An antibody Fv against an actinomycete DUF6457 protein

The starting design was an antibody Fv that sat across helices of a DUF6457 domain-containing protein from Actinomycetes. Structures and binding changes alike came from a computational model of the interface, and none was measured.

Target: MSELDRWVAAASAELGVPREDVAVTTVLDMARDVAHSVVRPGAPVTAYLMGLAVGRGADLTEVAERVTAMALSWTPATEQA

Starting design: VH: QVQLKQSDAELVKPGASVKISCKASGYNFTVYLMHWVKQKPEQGLDWIGYIIPEYGVTKYNEKFKDKVTLTADKSSSTASMHLNSLTSEDSAVYFCKRGRPYSEYWGQGTTLTVSS VL: DILMTQSHKFMSTSVGDRVSITCKASQDVDYALAWYQQKPGRSPKVLIYSISKRKTGVPDRFTGSGSGTDFTLTISNVQSEDLTDYFCQQSADLPITFGVGTKLELK

Structure prediction before any mutation:
């Protein structure tokens, strides 16, 4: 069991979130794409935004894919013409 | 039920161009990236690139950027791959696949044979 | 480009045995390692993602392990339907790259 898995088990229990609801790989993939294509601090902020959307009833897989598509299409201000 | 249906096998002459299509059903076509993969016998798999149907954004493996053009038509939920200036090295099976690089949703494959 | 090396193109085994297929990346791929199964004339099927996570519907006899650059797919209690091709894949950096595959054959 990885240290991240151990942490997620403990944190999800503390917050009353079923461990099976925590899609770690999906969040990590999205965070990597945002960090690389947009800006590194955007990764944790976007993960929080996704949590809010899912908490309001959105499907996690679709939210993650929409955010990834947006991030990979993002034009940083330094490249705008 | 998610399904990716690819166009039929093609037999073409060197120097020609071809379009391989991938029609998506059972999900919102614009939400997921569409990847394309080339498989030659005995050589394994090469990632060609992806298209983001919502935005029309593409990313290509450098070894294919002058060979391949990816497009997506939202109204028909169809992604297409255009290959130009065909040679025998382009003979392969080509797959479309949805979403994450490790997605379980692949097209059935389209065999392209370039024969002089 | 990250090179994915599967050192054995062919491996022989018997039904009921335990076999391990190895894959080595030319640089650290973090968690972004997957294993695929492909039967002749068929599209690839993902078995394992994130090094060790089994895709839904994949039998428990398939396990993934490893870290950094060295990865293993282990098949316990090999079944006749398992005698086919297996590829590793990295998605840590573009271009996405694959191992050339290991064909598992009946001894």
């Amino acid at each position: 069991m990885s240290e991240l898995d151990r942490w997620v088990a403990a944190a999800s229990a503390e917050l009353g979130v079923p461990r099976e609801d925590v899609a770690v790989t999906t969040v990590l993939d999205m965070a990597r794409d945002v960090a690389h294509s947009v800006v590194r601090p955007g990764a944790p902020v976007t993960a929080y935004l996704m949590g809010l959307a899912v908490g309001r009833g959105a499907d996690l897989t679709e939210v993650a894919e929409r955010v990834t598509a947006m991030a990979l299409s993002w034009t940083p201000a330094t490249e705008q013409a | 039920q998610v399904q990716l249906k690819q166009s039929d096998a093609e037999l073409v002459k060197p120097g020609a161009s071809v379009k391989i299509s991938c029609k998506a059903s059972g999900y919102n076509f614009t939400v997921y990236l569409m990847h394309w993969v080339k498989q030659k016998p005995e050589q394994g798999l090469d990632w060609i690139g992806y298209i983001i149907p919502e935005y029309g954004v593409t990313k290509y493996n450098e070894k294919f950027k002058d060979k391949v053009t990816l497009t997506a038509d939202k109204s028909s939920s169809t992604a297409s791959m255009h290959l130009n200036s065909l040679t025998s090295e382009d003979s392969a099976v080509y797959f479309c696949k949805r979403g994450r690089p490790y997605s379980e949703y692949w097209g059935q494959g389209t065999t392209l044979t370039v024969s002089s | 480009d990250i090179l994915m090396t599967q050192s054995h193109k062919f491996m022989s085994t018997s039904v009921g045995d335990r076999v391990s297929i190895t894959c080595k990346a030319s640089q650290d791929v973090d968690y972004a390692l997957a294993w695929y199964q492909q039967k002749p004339g068929r599209s690839p099927k993902v078995l394992i993602y994130s090094i060790s996570k089994r895709k839904t519907g994949v039998p428990d006899r398939f396990t993934g392990s490893g870290s950094g650059t060295d990865f293993t797919l282990t098949i316990s209690n090999v079944q006749s339907e398992d005698l086919t091709d297996y590829f590793c894949q990295q998605s840590a950096d573009l271009p996405i790259t694959f191992g050339v595959g290991t064909k598992l054959e009946l001894k």

Numbering is sequential along each chain, and binder residues are marked heavy or light. Heavy Val31, Tyr32, Leu33, Ile52, Tyr55 and Val57 lay along the target from Thr61 to Ser73. Heavy Arg100 formed salt bridges with target Asp29, Asp33 and Glu65, while heavy Tyr102 and light Tyr31 hydrogen-bonded to Asp29. Light Tyr49 and Ser50 met target Thr25. Each variant was built on and compared with the best design so far, called the reference.

Carrying heavy p.Val57Asn/p.Tyr102Pro and light p.Ala92Tyr, the binder was predicted to bind about as before. Heavy Pro102 gave up the tyrosine's hydrogen bond to target Asp29, while light Tyr92 lay against target Arg32, which alanine had only grazed. Heavy Asn57 still touched target Ser73. Loss and gain may have cancelled, and the reference stayed.

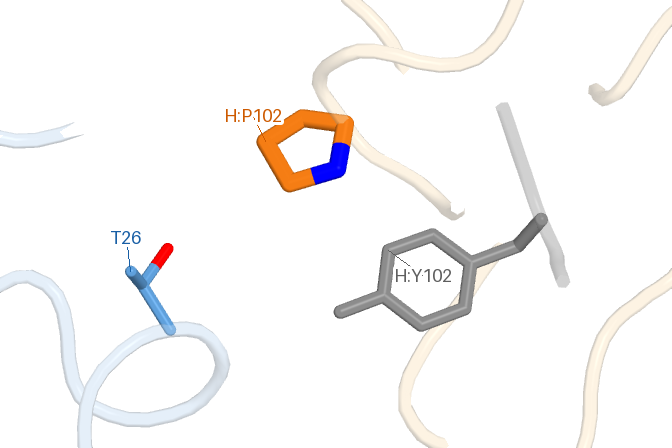
Heavy p.Tyr102Pro near target Thr26, with the old side chain gray, the new one orange and target residues blue. Throughout, dashed lines are the polar contacts of just the one model drawn; the description keeps to bonds found in a majority of the models.

With heavy p.Leu33Phe/p.Val57Pro and light p.Ala92Tyr, predicted binding weakened sharply. The complex could not be modelled reliably. Since light Tyr92 had just been tolerated, the heavy edits were likelier causes: phenylalanine might crowd target Ala69, and proline might distort CDR-H2.

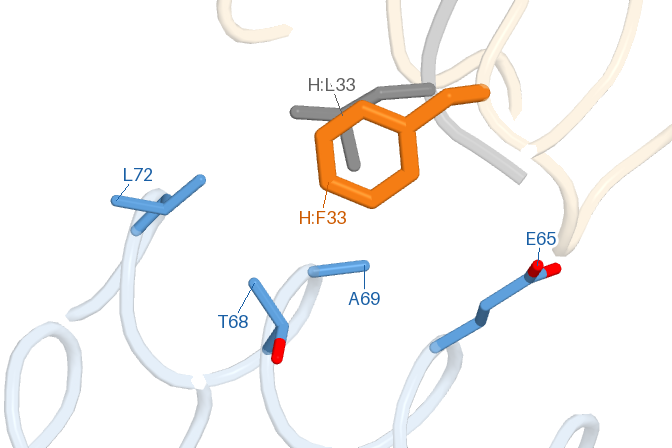
Heavy p.Leu33Phe with target Glu65, Thr68, Ala69 and Leu72.

For heavy p.Tyr32Trp/p.Ser103Asn with light p.Ala92Trp, computed affinity increased, and this variant became the reference. Heavy Trp32 covered target Thr61 and Glu65 as tyrosine had, and heavy Asn103 newly brushed both. Light Trp92, in CDR-L3, rested on target Arg32 and added a hydrogen bond involving the backbone. Broad aromatic rings suit arginine's flat, charged end, though no edit was tested alone.

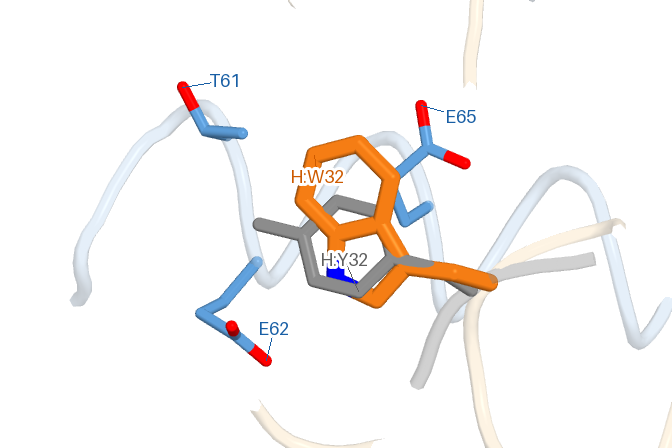
Heavy p.Tyr32Trp with target Thr61, Glu62 and Glu65.

Given heavy p.Trp32Tyr/p.Tyr102Ser and light p.Trp92Asp, the binder was expected to bind less readily. Heavy Tyr32 kept the same partners, but heavy Ser102 no longer reached target Asp29. Light Asp92 traded the ring for a salt bridge to target Arg32, and light Tyr31 lost its packing there. The charge pair apparently could not repay the combined losses, and the edits were dropped.

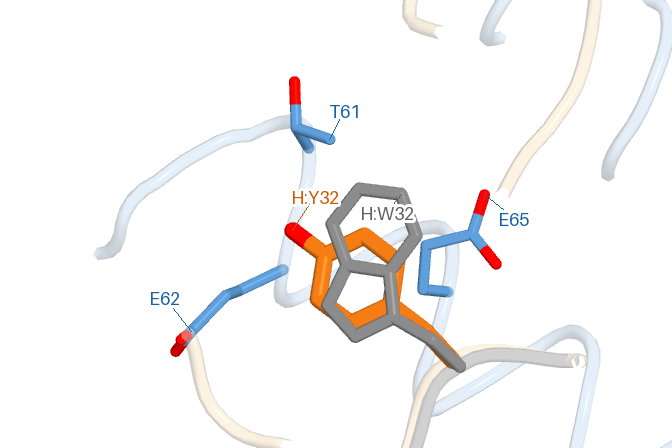
Heavy p.Trp32Tyr with target Thr61, Glu62 and Glu65.

With heavy p.Pro101Asn/p.Tyr102Pro and light p.Lys53Tyr, modelled binding improved, giving a new reference. In CDR-L2, light Lys53 had made a salt bridge to target Asp5; tyrosine hydrogen-bonded to it instead and also lay against Met1 and Val24. That wider contact plausibly helped. Heavy Asn101 and Pro102 touched the target only lightly, so heavy Tyr102's bond to target Asp29 was dispensable in this combination.

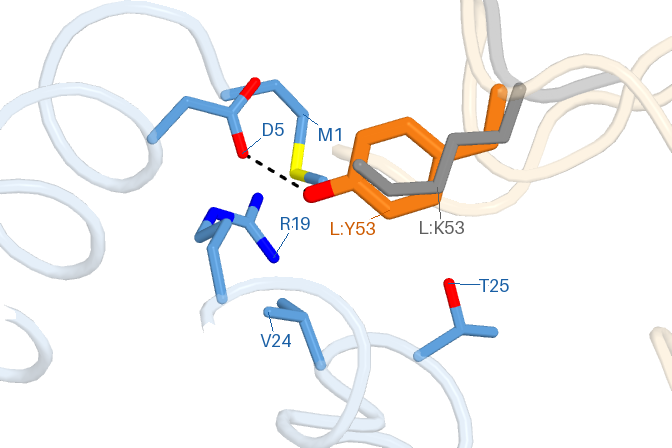
Light p.Lys53Tyr with target Met1, Asp5, Arg19, Val24 and Thr25.

For heavy p.Ile52Val with light p.Tyr53Lys/p.Trp92Asp, predicted affinity decreased, and the reference stood. The shorter heavy Val52 held target Ala69 but lost Leu72. Light Lys53 and Asp92 replaced aromatic packing with salt bridges to target Asp5 and Arg32. Exposed charge pairs often gain little because water competes for both partners, which may apply here.

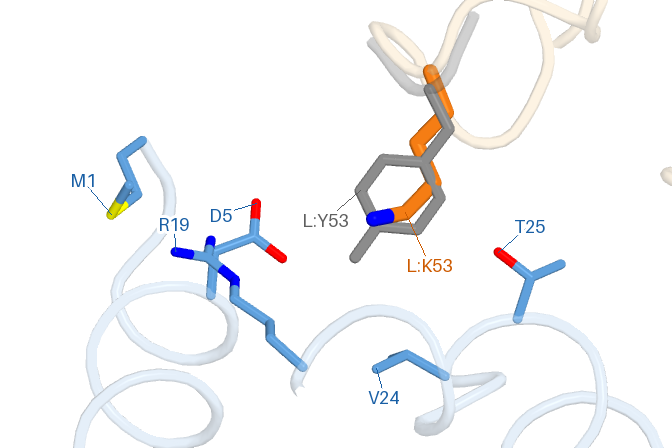
Light p.Tyr53Lys with target Met1, Asp5, Arg19, Val24 and Thr25.

Bearing light p.Leu94Glu/p.Ile96Pro, the binder was predicted to bind more readily, and both edits were carried forward. Neither CDR-L3 position made lasting contact with the target, before or after. Elsewhere, heavy Leu33 left target Leu72 for Ala69 and gained a backbone hydrogen bond with Glu65, while heavy Tyr50 took up Leu72. An indirect effect on loop shape or chain pairing is possible, but the contacts did not establish one.

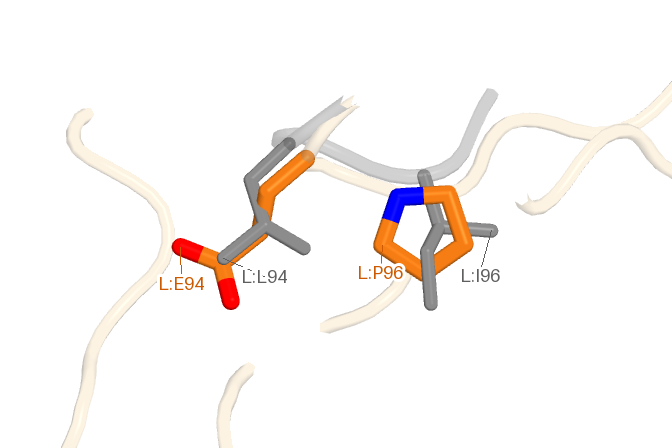
Light p.Leu94Glu/p.Ile96Pro, with no target residue near enough to draw.

With heavy p.Gly56Asp/p.Val57Asn and light p.Lys55Gln, computed binding held steady. Heavy Asn57 replaced valine's packing on target Ser73 with hydrogen bonds to Ser73 and the Leu72 backbone, while the other edited residues stayed clear of the target. The new bonds may only have replaced bonds to water, and the edits were not kept.

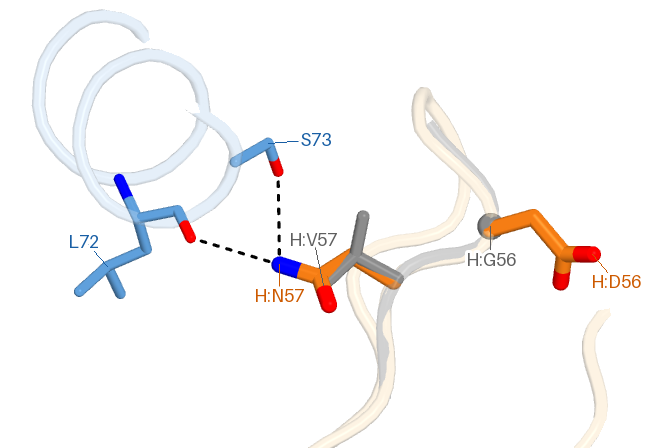
Heavy p.Gly56Asp/p.Val57Asn with target Leu72 and Ser73.

For heavy p.Val57Asn with light p.Lys55Gln, predicted affinity roughly matched the reference, which was retained. Here heavy Asn57 simply rested on target Ser73, as valine had, and light Gln55 again made no steady contact. Neither heavy Asp56 nor the hydrogen bonds seen alongside it therefore seemed to matter much.

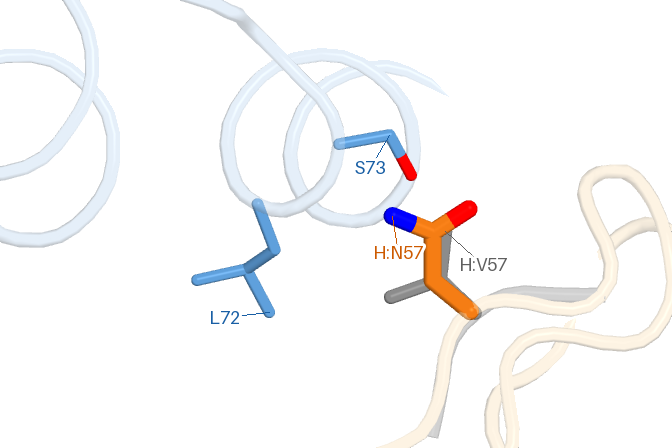
Heavy p.Val57Asn with target Leu72 and Ser73.

Carrying heavy p.Gly99Glu and light p.Tyr31Asp, the binder was expected to bind far less readily, and no trustworthy pose emerged. Light Tyr31 had lain against target Leu28 and Arg32 and hydrogen-bonded to Asp29, while heavy Gly99 had grazed target Glu65. Each edit put a negative charge near an acidic target residue, so repulsion may have compounded the loss of the ring.

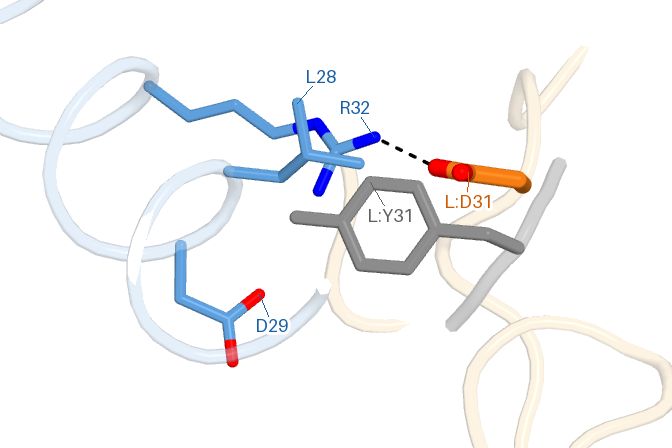
Light p.Tyr31Asp with target Leu28, Asp29 and Arg32.

With heavy p.Asn28Gly/p.Tyr55Phe and light p.Tyr49Glu, modelled binding weakened greatly. Heavy Gly28 lost faint contacts with target Glu62 and Arg66, and heavy Phe55, lacking the hydroxyl, no longer reached target Met70. Light Glu49 still touched target Thr25 but brought an acid toward an already acidic surface. Heavy Arg100 also lost its links to target Asp29 and Thr68, so the cause may have been spread out.

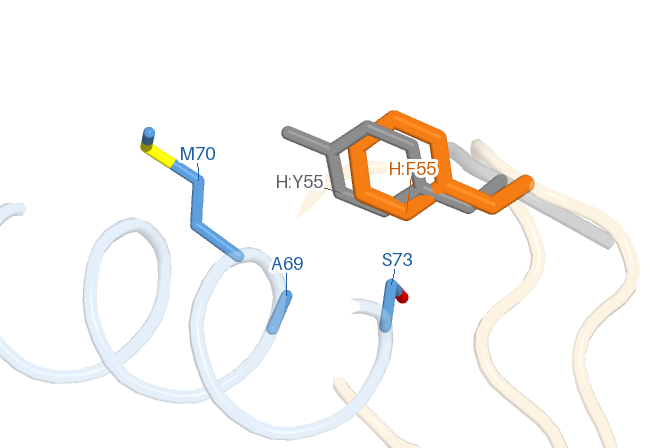
Heavy p.Tyr55Phe with target Ala69, Met70 and Ser73.

For heavy p.Val57Ile with light p.Tyr31Arg/p.Tyr53Gln, computed affinity fell far below the reference. Heavy Ile57 stayed on target Ser73. Light Arg31, despite a charge that could suit target Asp29, abandoned Leu28, Asp29 and Arg32 and only skimmed Ser2 and Asp5. Light Gln53 lost target Asp5. Removing the tyrosines was the likely cost.

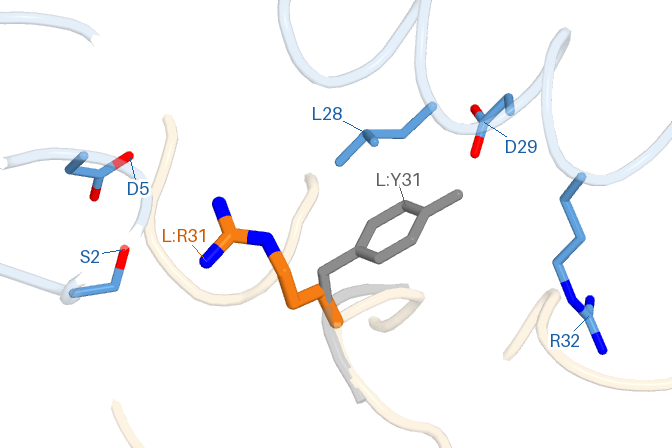
Light p.Tyr31Arg with target Ser2, Asp5, Leu28, Asp29 and Arg32.

Given heavy p.Trp32Asn/p.Tyr50Asp and light p.Tyr53Lys, the binder was predicted to bind much less readily. Its placement was too uncertain to read new contacts. The edits stripped aromatic cover from target Thr61 and Glu65, Leu72, and Asp5 respectively, and an aspartate would be a poor partner for nonpolar Leu72.

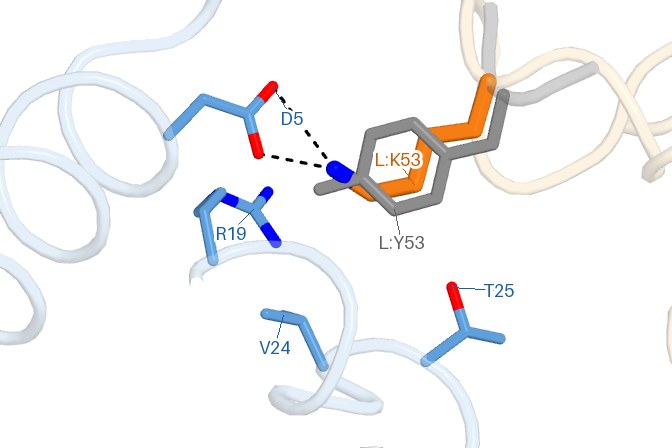
Light p.Tyr53Lys with target Asp5, Arg19, Val24 and Thr25.

With heavy p.Leu33Pro and light p.Tyr49Trp/p.Ser50Pro, predicted binding weakened severely. Heavy Pro33, which has no backbone NH, lost the bond with target Glu65 and the packing on Ala69. Light Pro50 lost serine's hydrogen bond to target Thr25. Light Trp49 reached beyond Thr25 to target Leu28 and Asp29, but any benefit was apparently outweighed.

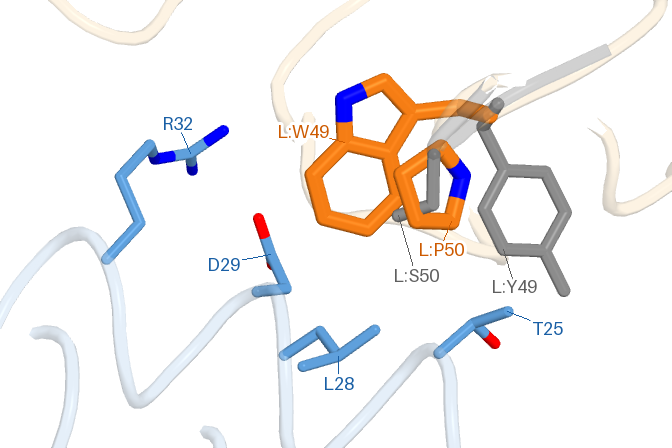
Light p.Tyr49Trp/p.Ser50Pro with target Thr25, Leu28, Asp29 and Arg32.

For heavy p.Tyr50Val with light p.Tyr49Leu/p.Ser50Arg, modelled affinity decreased steeply. Light Arg50 kept a hydrogen bond to target Thr25 and added Val24 packing and an Asp5 salt bridge. However, light Leu49 scarcely reached Thr25, heavy Val50 and Ile52 both lost target Leu72, and heavy Arg100 came near the like charge of target Arg32. The local gain seems to have come with a poorer overall fit.

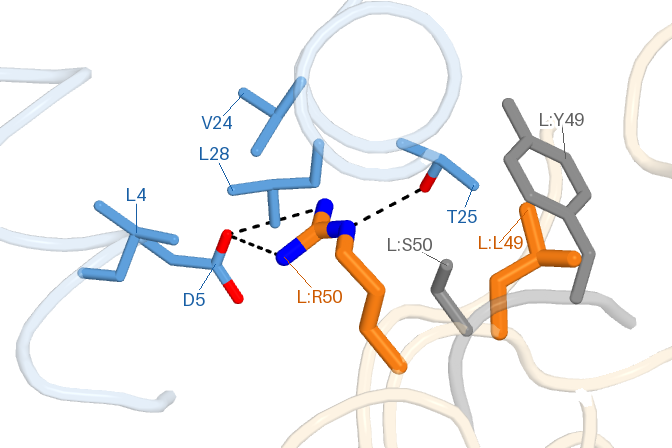
Light p.Tyr49Leu/p.Ser50Arg with target Leu4, Asp5, Val24, Thr25 and Leu28.

The best design overall combined heavy p.Tyr32Trp/p.Pro101Asn/p.Tyr102Pro/p.Ser103Asn with light p.Lys53Tyr/p.Ala92Trp/p.Leu94Glu/p.Ile96Pro. It was predicted to bind far better than the start, with a confidently modelled interface.

Final design: VH: QVQLKQSDAELVKPGASVKISCKASGYNFTVWLMHWVKQKPEQGLDWIGYIIPEYGVTKYNEKFKDKVTLTADKSSSTASMHLNSLTSEDSAVYFCKRGRNPNEYWGQGTTLTVSS VL: DILMTQSHKFMSTSVGDRVSITCKASQDVDYALAWYQQKPGRSPKVLIYSISYRKTGVPDRFTGSGSGTDFTLTISNVQSEDLTDYFCQQSWDEPPTFGVGTKLELK

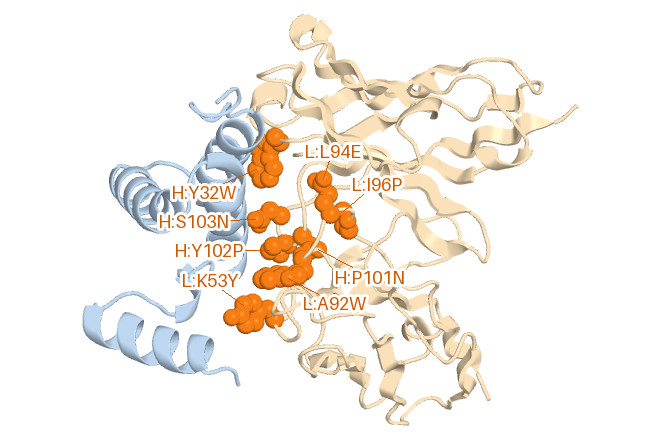
The final complex, with the target pale blue, the binder pale orange and side chains changed from the start as orange spheres.

For this target, the predictions favored aromatic side chains, even against charged residues: light Tyr31 at target Leu28, Asp29 and Arg32, light Trp92 at Arg32, light Tyr53 at Asp5, and heavy Trp32 at Thr61 and Glu65. Heavy Leu33, Tyr50, Ile52 and Tyr55 supplied packing from target Ala69 to Ser73, and light Tyr49 and the small, polar Ser50 held target Thr25. Heavy Arg100, never edited, paired with target Asp29 and Asp33, and heavy Asn103 hydrogen-bonded to target Thr26. Light Glu94 and Pro96 were favored together without direct contact, while heavy position 57 accepted valine or asparagine.

The predictions disfavored trading interface rings for salt bridges, adding acids near target Asp29 or Glu65, shortening the side chains over target Leu72, and placing proline at heavy 33 or light 50. Because the edits came in groups, each preference is an inference rather than an isolated effect.